Designing a nanobody against a ferritin family protein

How can a binder cover a surface where acids, bases and greasy side chains lie side by side? Burying a charge costs water and usually calls for a partner, while a nonpolar patch calls for a close fit. This is the problem posed by a largely helical site on a ferritin family protein from Chloroflexota. All structures and outcomes here are computed, not measured, with each substitution judged by how a structure prediction model scores the interface.

Target sequence: MVSENEKTLEGLRVAVQMEIDGKDFYLKASHESSNEMGRKLLESLSAEEDLHRQKFEQIYQTLRQKKSWPNIKLESTGEQHLKTLFAQQVEKLGTGITALTTELEAVDTAMDMENKSYDFYKARSRTATFAAEKDFYEAVAAEETVHHQLLRDYYDYLKDPVQWFAQKEHPSLDGG

Starting nanobody sequence: EVQLVESGGGLVQAGGSLRLSCVASGITDEDDEMAWYRQPPGNERDWVATILSDRAIYADSVKGRFTVSRDNAKNTLYLQMNSLEPEDTATYYCWDFDRDIWGQGTLVTVSS

Structure prediction before any mutation:
């Protein structure tokens, strides 16, 4: 019979590896991107995944020693940073961006990856042993949603930049 | 209702290889989280490797030498152990995370 603490540690082992896989995926995709925007955005997403990994590893080591979830918070400026970077690159490139089919496929794969990570973190939040554990998994899941939204916006921009700008200049009445 | 049975343990010289099997009897899901643990003589049970779907994770002490894999058609979890060292001597257990059940273990002895 495995203790509740061991189940929590197992979740953290998986979380750490998911973040490593995500970091490595984004870094590779950034190096293979055909444009400066993709390189910068994907590299920043890689760095965000590495920040998540660092926090999960810190929590893992602390939980092993002290048998309780530490009060470690996700200090995220990632959404603001990513939105600022996206806006700067769109301003620089306008409608002149072109993308390889392979980059569109990589971004699509990344969106699927973010959805799977979101589902994992939401599941761990629901079965969390500690209140701080639940809050942390919810916070990471929320950041995965931000990543997915950015990737969707990037995908749409790459696929049809003219239409992307048209949508931005004619905001809908539903607040979109 | 689900039972796990490990096999494949035995005596092996350092540098050798063994493949352990963990057969599940009963209804299992191919996405179940499964793990290998080991208990060296006179010591606590230690985590070795985990598999979830197609993601495999290893303890630092076995990374690069051990490989966990799954054959869903046979309801079998494998641990391929290469470049065995005397420190790998232990009883090896498989664990089903979702059901919180363990096998009875299989003894691996690595001689110098």
């Amino acid at each position: 019979m495995v203790s509740e603490n061991e189940k929590t540690l197992e979740g953290l082992r998986v979380a750490v590896q998911m973040e490593i896989d995500g970091k490595d995926f984004y870094l590779k995709a950034s190096h293979e991107s055909s444009n400066e925007m993709g390189r910068k955005l994907l590299e920043s997403l890689s760095a965000e995944e590495d920040l998540h990994r660092q926090k999960f590893e810190q929590i893992y080591q602390t939980l092993r020693q002290k048998k309780s979830w530490p009060n470690i918070k996700l200090e995220s400026t990632g959404e603001q940073h990513l939105k600022t970077l996206f806006a700067q690159q769109v301003e620089k490139l306008g409608t002149g961006i072109t993308a390889l089919t392979t980059e569109l496929e990589a971004v699509d794969t990344a969106m699927d990856m973010e959805n799977k990570s979101y589902d994992f973190y939401k599941a761990r939040s629901r079965t969390a042993t500690f209140a701080a554990e639940k809050d942390f998994y919810e916070a990471v899941a929320a950041e995965e949603t931000v990543h997915h939204q950015l990737l969707r916006d990037y995908y749409d921009y790459l696929k049809d930049p003219v239409q992307w700008f048209a949508q931005k200049e004619h905001p809908s009445l539903d607040g979109g | 209702e689900v039972q796990l049975v490990e096999s494949g343990g035995g005596l092996v010289q350092a540098g050798g290889s063994l493949r352990l099997s963990c057969v599940a009897s009963g209804i299992t899901d191919e996405d179940d989280e499964m793990a290998w643990y080991r208990q060296p003589p006179g010591n606590e049970r230690d985590w070795v490797a985990t598999i979830l779907s197609d993601r495999a994770i290893y303890a630092d002490s076995v990374k690069g030498r051990f490989t966990v894999s799954r054959d869903n058609a046979k309801n079998t979890l494998y641990l391929q152990m290469n470049s065995l060292e005397p420190e790998d001597t232990a009883t090896y257990y498989c664990w089903d995370f979702d059901r919180d059940i363990w096998g009875q273990g299989t003894l691996v002895t690595v001689s110098s």

Residues are numbered sequentially along each chain, with no antibody numbering scheme. The target offers E6, K7, E10, R13, V14, Q17, M18 and D21 on helical surface, along with M1 and V2 in a loop. The nanobody meets it with both framework residues and its variable loops, CDR1 to CDR3. Substitutions are always in the binder, and each design is compared with the template, the best design so far, beginning with the starting nanobody.

1. Binder I57, in CDR2, rests against target R13, V14 and Q17. What does I57Y do? Prediction: the substitution is neutral, and the template stays. The binder shifts, and Y57 lies against target V14, Q17 and M18. Binder D54 gains a salt bridge to target K116 and binder L52 reaches target F120, while binder E33 and T50 no longer pack against target E10. The larger ring seems to trade one set of contacts for another of similar worth.

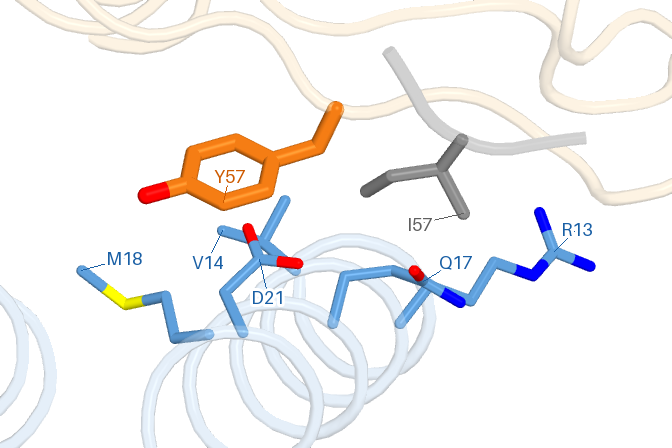
I57Y is shown with target R13, V14, Q17, M18 and D21, with the old side chain in gray, the new one in orange and target residues in blue. Here and below, any dashes link polar atoms that lie close in one sampled model; the text goes by what most predictions agree on, which may be fewer bonds.

2. Binder A56, in CDR2, only grazes target Q17. How does A56V fare? Prediction: the modelled interaction is essentially unchanged, so the template is kept. V56 has no lasting contact with the target, which suggests that the added nonpolar bulk finds nothing to cover.

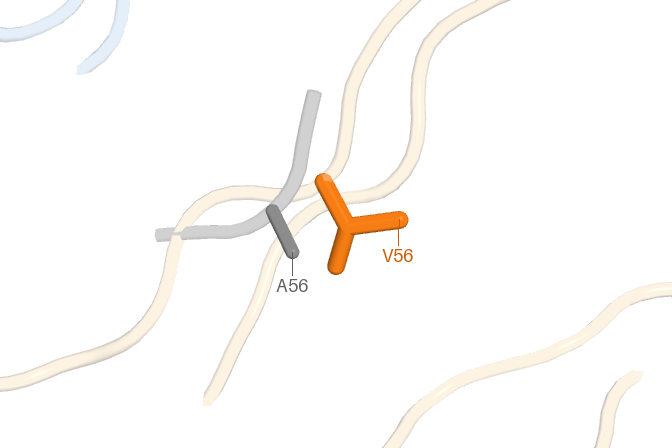
A56V is shown, with no target residue near enough to draw.

3. Binder E30, in CDR1, has no consistent target contact, and binder A56 just brushes target Q17. What follows from combining E30D and A56L? Prediction: the design is superior by the score and becomes the template, carrying both substitutions forward. Neither D30 nor L56 holds a contact with the target, and binder W95 loses its contact with target V2. The contacts do not explain the gain, and it cannot be assigned to either substitution alone.

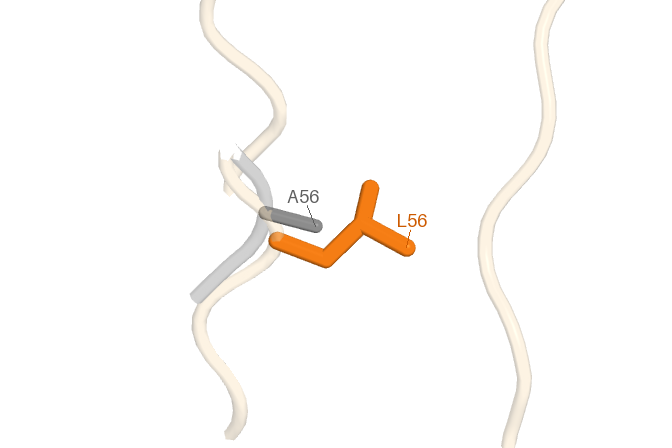
A56L is shown, with no target residue within drawing range.

4. In this template, binder D100 in CDR3 lies against target K7. What happens when D100E lengthens the acid by one methylene? Prediction: predicted affinity is higher, and E100 joins the template. The glutamate forms a salt bridge with target K7. Binder W95 regains target V2 and binder W102 reaches target M1, although W95 leaves target K7 and E10, and binder Y37 loses its hydrogen bond to target R13. The longer side chain probably places its carboxylate better for pairing with the lysine.

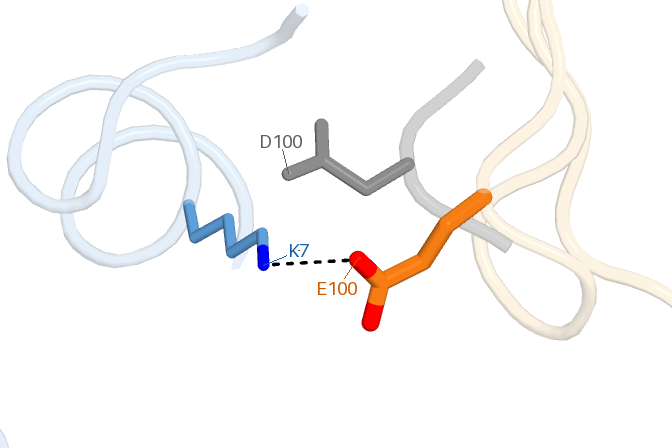
D100E is shown with target K7.

5. In CDR2, binder T50 touches and hydrogen bonds to target E10, while binder R55 lies along target Q17 and M18 and forms a salt bridge with D21. What is the effect of T50D together with R55H? Prediction: the modelled interaction gets weaker, and the pair is dropped. The nanobody adopts a different pose, where D50 hydrogen bonds to target Y60 and pairs with R64, and H55 touches target I20, R53 and E57, hydrogen bonding to the last. In the former pose, D50 would put an acid beside target E10, and the shorter, mostly uncharged histidine would be a poor partner for target D21. Either change could be responsible.

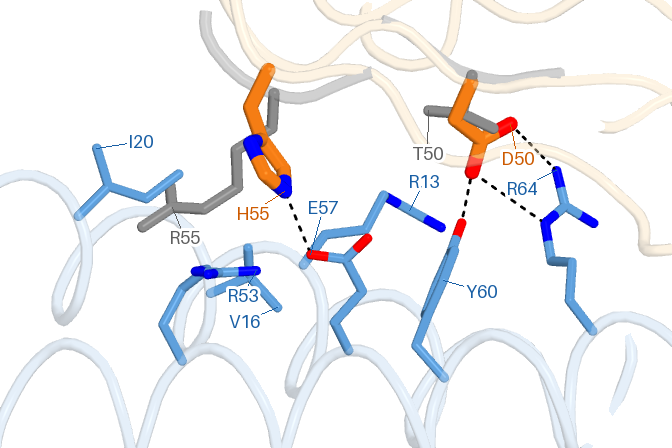
R55H and T50D are shown with the old binder laid onto the new pose, among target residues including I20, R53, E57, Y60 and R64.

6. Binder F97, in CDR3, sits against target E10. How does the interface respond to F97D? Prediction: the substitution is predicted to be severely damaging and is rejected. The model cannot place the binder with confidence, so there are no new contacts to read. A plausible reason is that aspartate removes the ring's packing surface and brings a negative charge next to the target's glutamate.

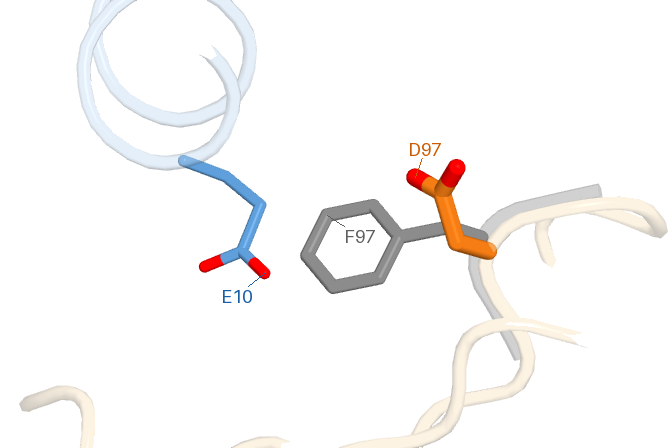
F97D is shown beside target E10, with the variant laid onto the earlier design's pose.

7. F97Y adds a hydroxyl to the binder ring that touches target E10. Is the result better, worse or the same? Prediction: this design is inferior by the score, and F97 stays. Y97 contacts target K7, E10 and R124 and hydrogen bonds to R124, while binder E100 packs more closely against K7. These added contacts do not account for the decline. The hydroxyl may cost more to remove from water than its hydrogen bond repays.

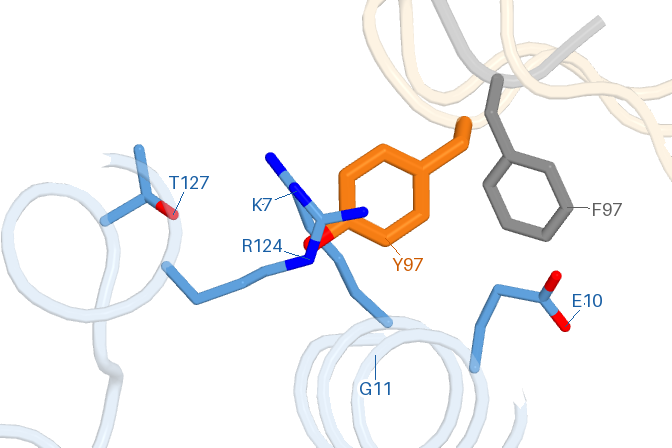
F97Y is shown with target K7, E10, G11, R124 and T127.

8. Binder E100 forms a salt bridge with target K7. What comes of E100Q, which replaces the acid with an amide of similar size? Prediction: predicted affinity is much lower, so the template keeps E100. The binder shifts, and Q100 only skims target T127. Binder Y37 loses its hydrogen bond to target E6 and binder W95 leaves target V2, although new contacts appear, such as binder R45 with V2. Since glutamine has nearly the same reach as glutamate, the negative charge is probably what matters in anchoring CDR3 to target K7.

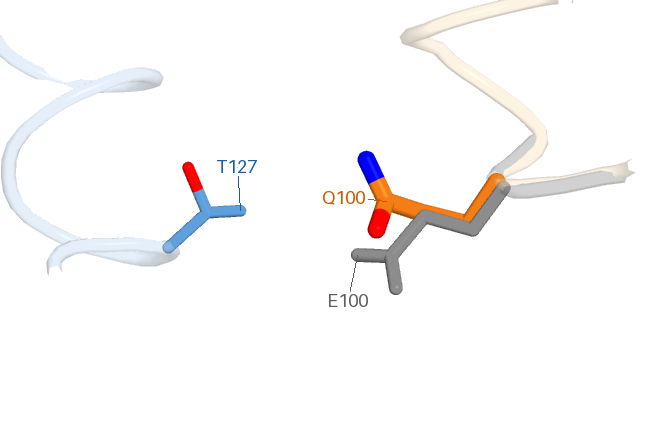
E100Q is shown near target T127, with the old binder laid onto the new pose.

9. Binder R55 spans target Q17 and M18 and pairs with D21. What does a short, nonpolar side chain do here, in R55V? Prediction: the substitution is predicted to be deleterious and is set aside. Of those partners, V55 retains only target Q17, though binder L52 gains a contact with target F120. Arginine likely serves two purposes, covering M18 with its long stem and meeting D21 with its charged tip, and valine does neither.

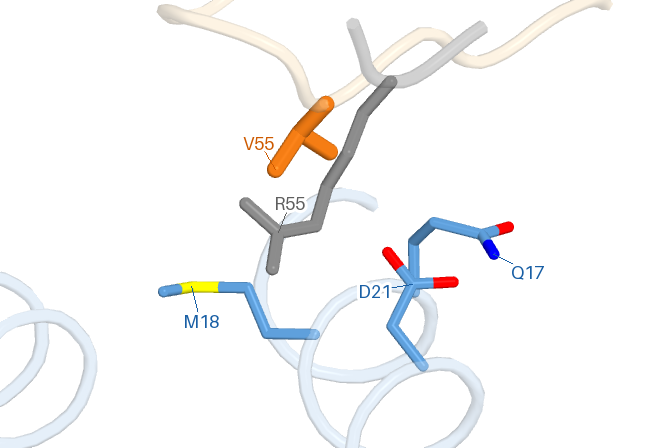
R55V is shown with target Q17, M18 and D21.

10. Binder I57 covers target R13, V14 and Q17. How does I57E compare? Prediction: the modelled interaction gets far weaker, and I57 is retained. No reliable pose emerges. Although glutamate could in principle pair with target R13, it would also press a charge against nonpolar V14, not far from acidic E10. Given that tyrosine is tolerated in design 1, this position appears to need an uncharged packing surface more than one exact shape.

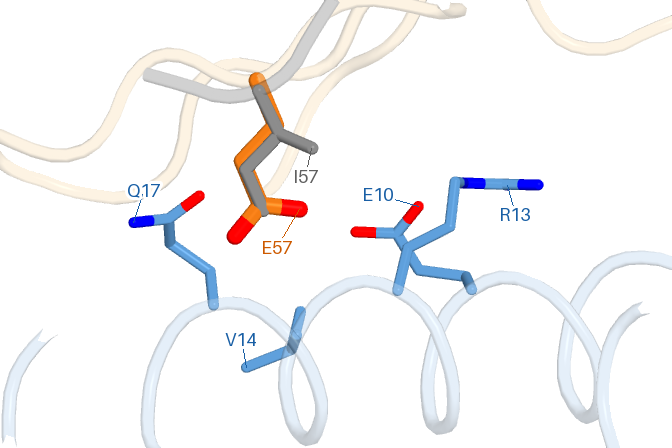
I57E is shown with target E10, R13, V14 and Q17.

11. Binder S53, in CDR2, makes no sustained contact with the target. What does S53D bring? Prediction: the substitution is predicted to be beneficial, and D53 enters the template. The aspartate has no stable target contact either. Elsewhere, target M1 now touches binder E100 in place of W102. This small exchange does not explain the gain, which might instead arise from loop shape or longer-range electrostatics.

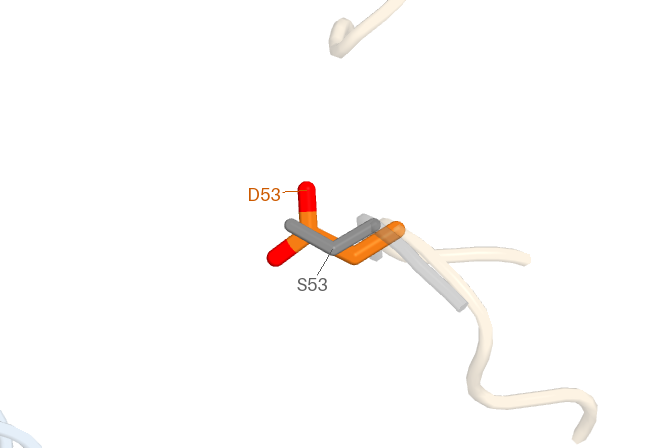
S53D is shown, with no target residue close enough to appear.

12. With D53 in place, binder F97 still lies against target E10. What does F97D do in this background? Prediction: the design is far inferior by the score and is discarded. As in design 6, the model settles on no dependable pose. The repeat supports the inference that a small acid is a poor replacement for a ring beside target E10.

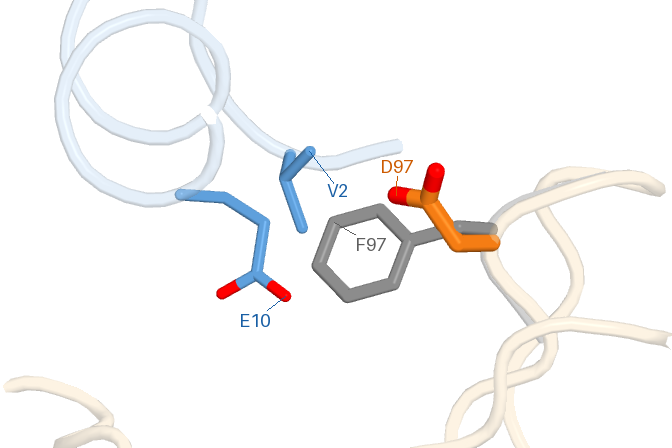
F97D is shown with target V2 and E10, with the variant laid onto the earlier design's pose.

13. Binder L52, in CDR2, touches target V14. What is the outcome of L52Y? Prediction: predicted affinity is lower, and the leucine remains. Y52 keeps target V14 and also reaches F120, but binder I57 loses target R13, and binder W95 and E100 both lose target M1. The bulkier ring may nudge the binder enough to loosen contacts elsewhere.

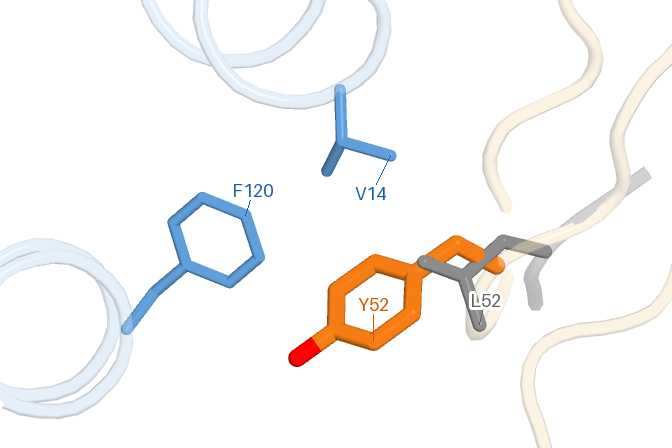
L52Y is shown with target V14 and F120.

14. Binder R55 contacts target Q17, M18 and D21, and binder F97 contacts target E10. How do R55Y and F97N perform together? Prediction: the combination is predicted to be damaging, and neither substitution is kept. In a shifted pose, Y55 lies against target Q17 and M18 without a salt bridge to D21, and N97 touches target K7 and E10. Binder Y37 exchanges its hydrogen bond to target E6 for bonds to E10 and R13. The lost charge pair and the lost phenyl ring could each contribute, but this design cannot separate them.

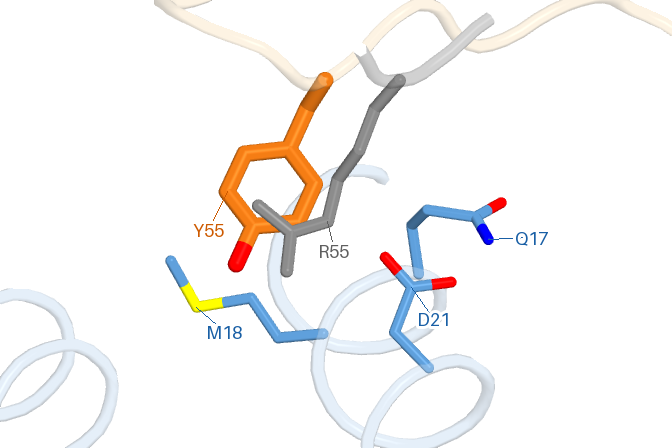
R55Y is shown with target Q17, M18 and D21.

15. What happens with R55Y alone, replacing the binder arginine that covers target Q17 and M18 and pairs with D21? Prediction: the modelled interaction gets weaker, so R55 stays. Y55 preserves the contacts with target Q17 and M18 but not the salt bridge. Binder W95 and E100 lose target M1, while E100 adds packing against target K7. Valine and tyrosine both give up D21 and both fall short, which suggests that packing alone cannot replace the positive charge.

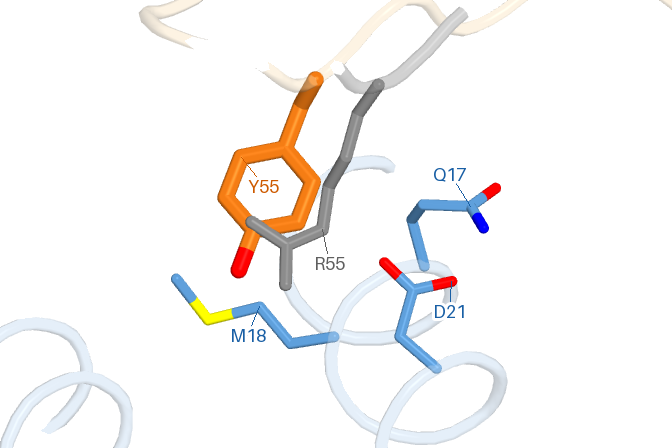
The single substitution R55Y is shown with target Q17, M18 and D21.

The best design overall is design 11, which carries E30D, S53D, A56L and D100E. It is far superior to the starting nanobody by the score, and its interface is modelled with confidence.

Final nanobody sequence: EVQLVESGGGLVQAGGSLRLSCVASGITDDDDEMAWYRQPPGNERDWVATILDDRLIYADSVKGRFTVSRDNAKNTLYLQMNSLEPEDTATYYCWDFDREIWGQGTLVTVSS

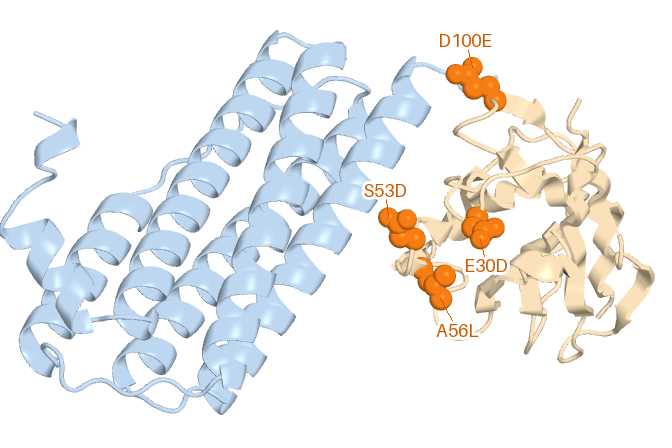
The whole final complex is shown with the target in pale blue, the binder in pale orange and the side chains that differ from the start as orange spheres.

What does this target want from a binder? The predictions favor two complementary charges: an acid at binder position 100, preferably glutamate, for target K7, and arginine at position 55 to cross target Q17 and M18 and pair with D21. Between them, they favor uncharged packing residues, with phenylalanine at 97 against target E10, leucine at 52 against V14, and isoleucine at 57 over R13, V14 and Q17. Tyrosine is tolerated at 57 in the starting background.

The final model also uses hydrogen bonds from binder Y37 to target E6 and from binder T50 to target E10, while binder W47 covers target R13, and binder W95 and W102 meet the target's N-terminal loop. None of these is varied alone, so their individual worth is unknown. Binder D30, L56 and D53 come from favorable designs but have no direct contacts to explain why.

The predictions argue against acids at binder positions 57 and 97, against removing the charge at 55 or 100, and against tyrosine at 52 or 97, even though it reaches more of the target.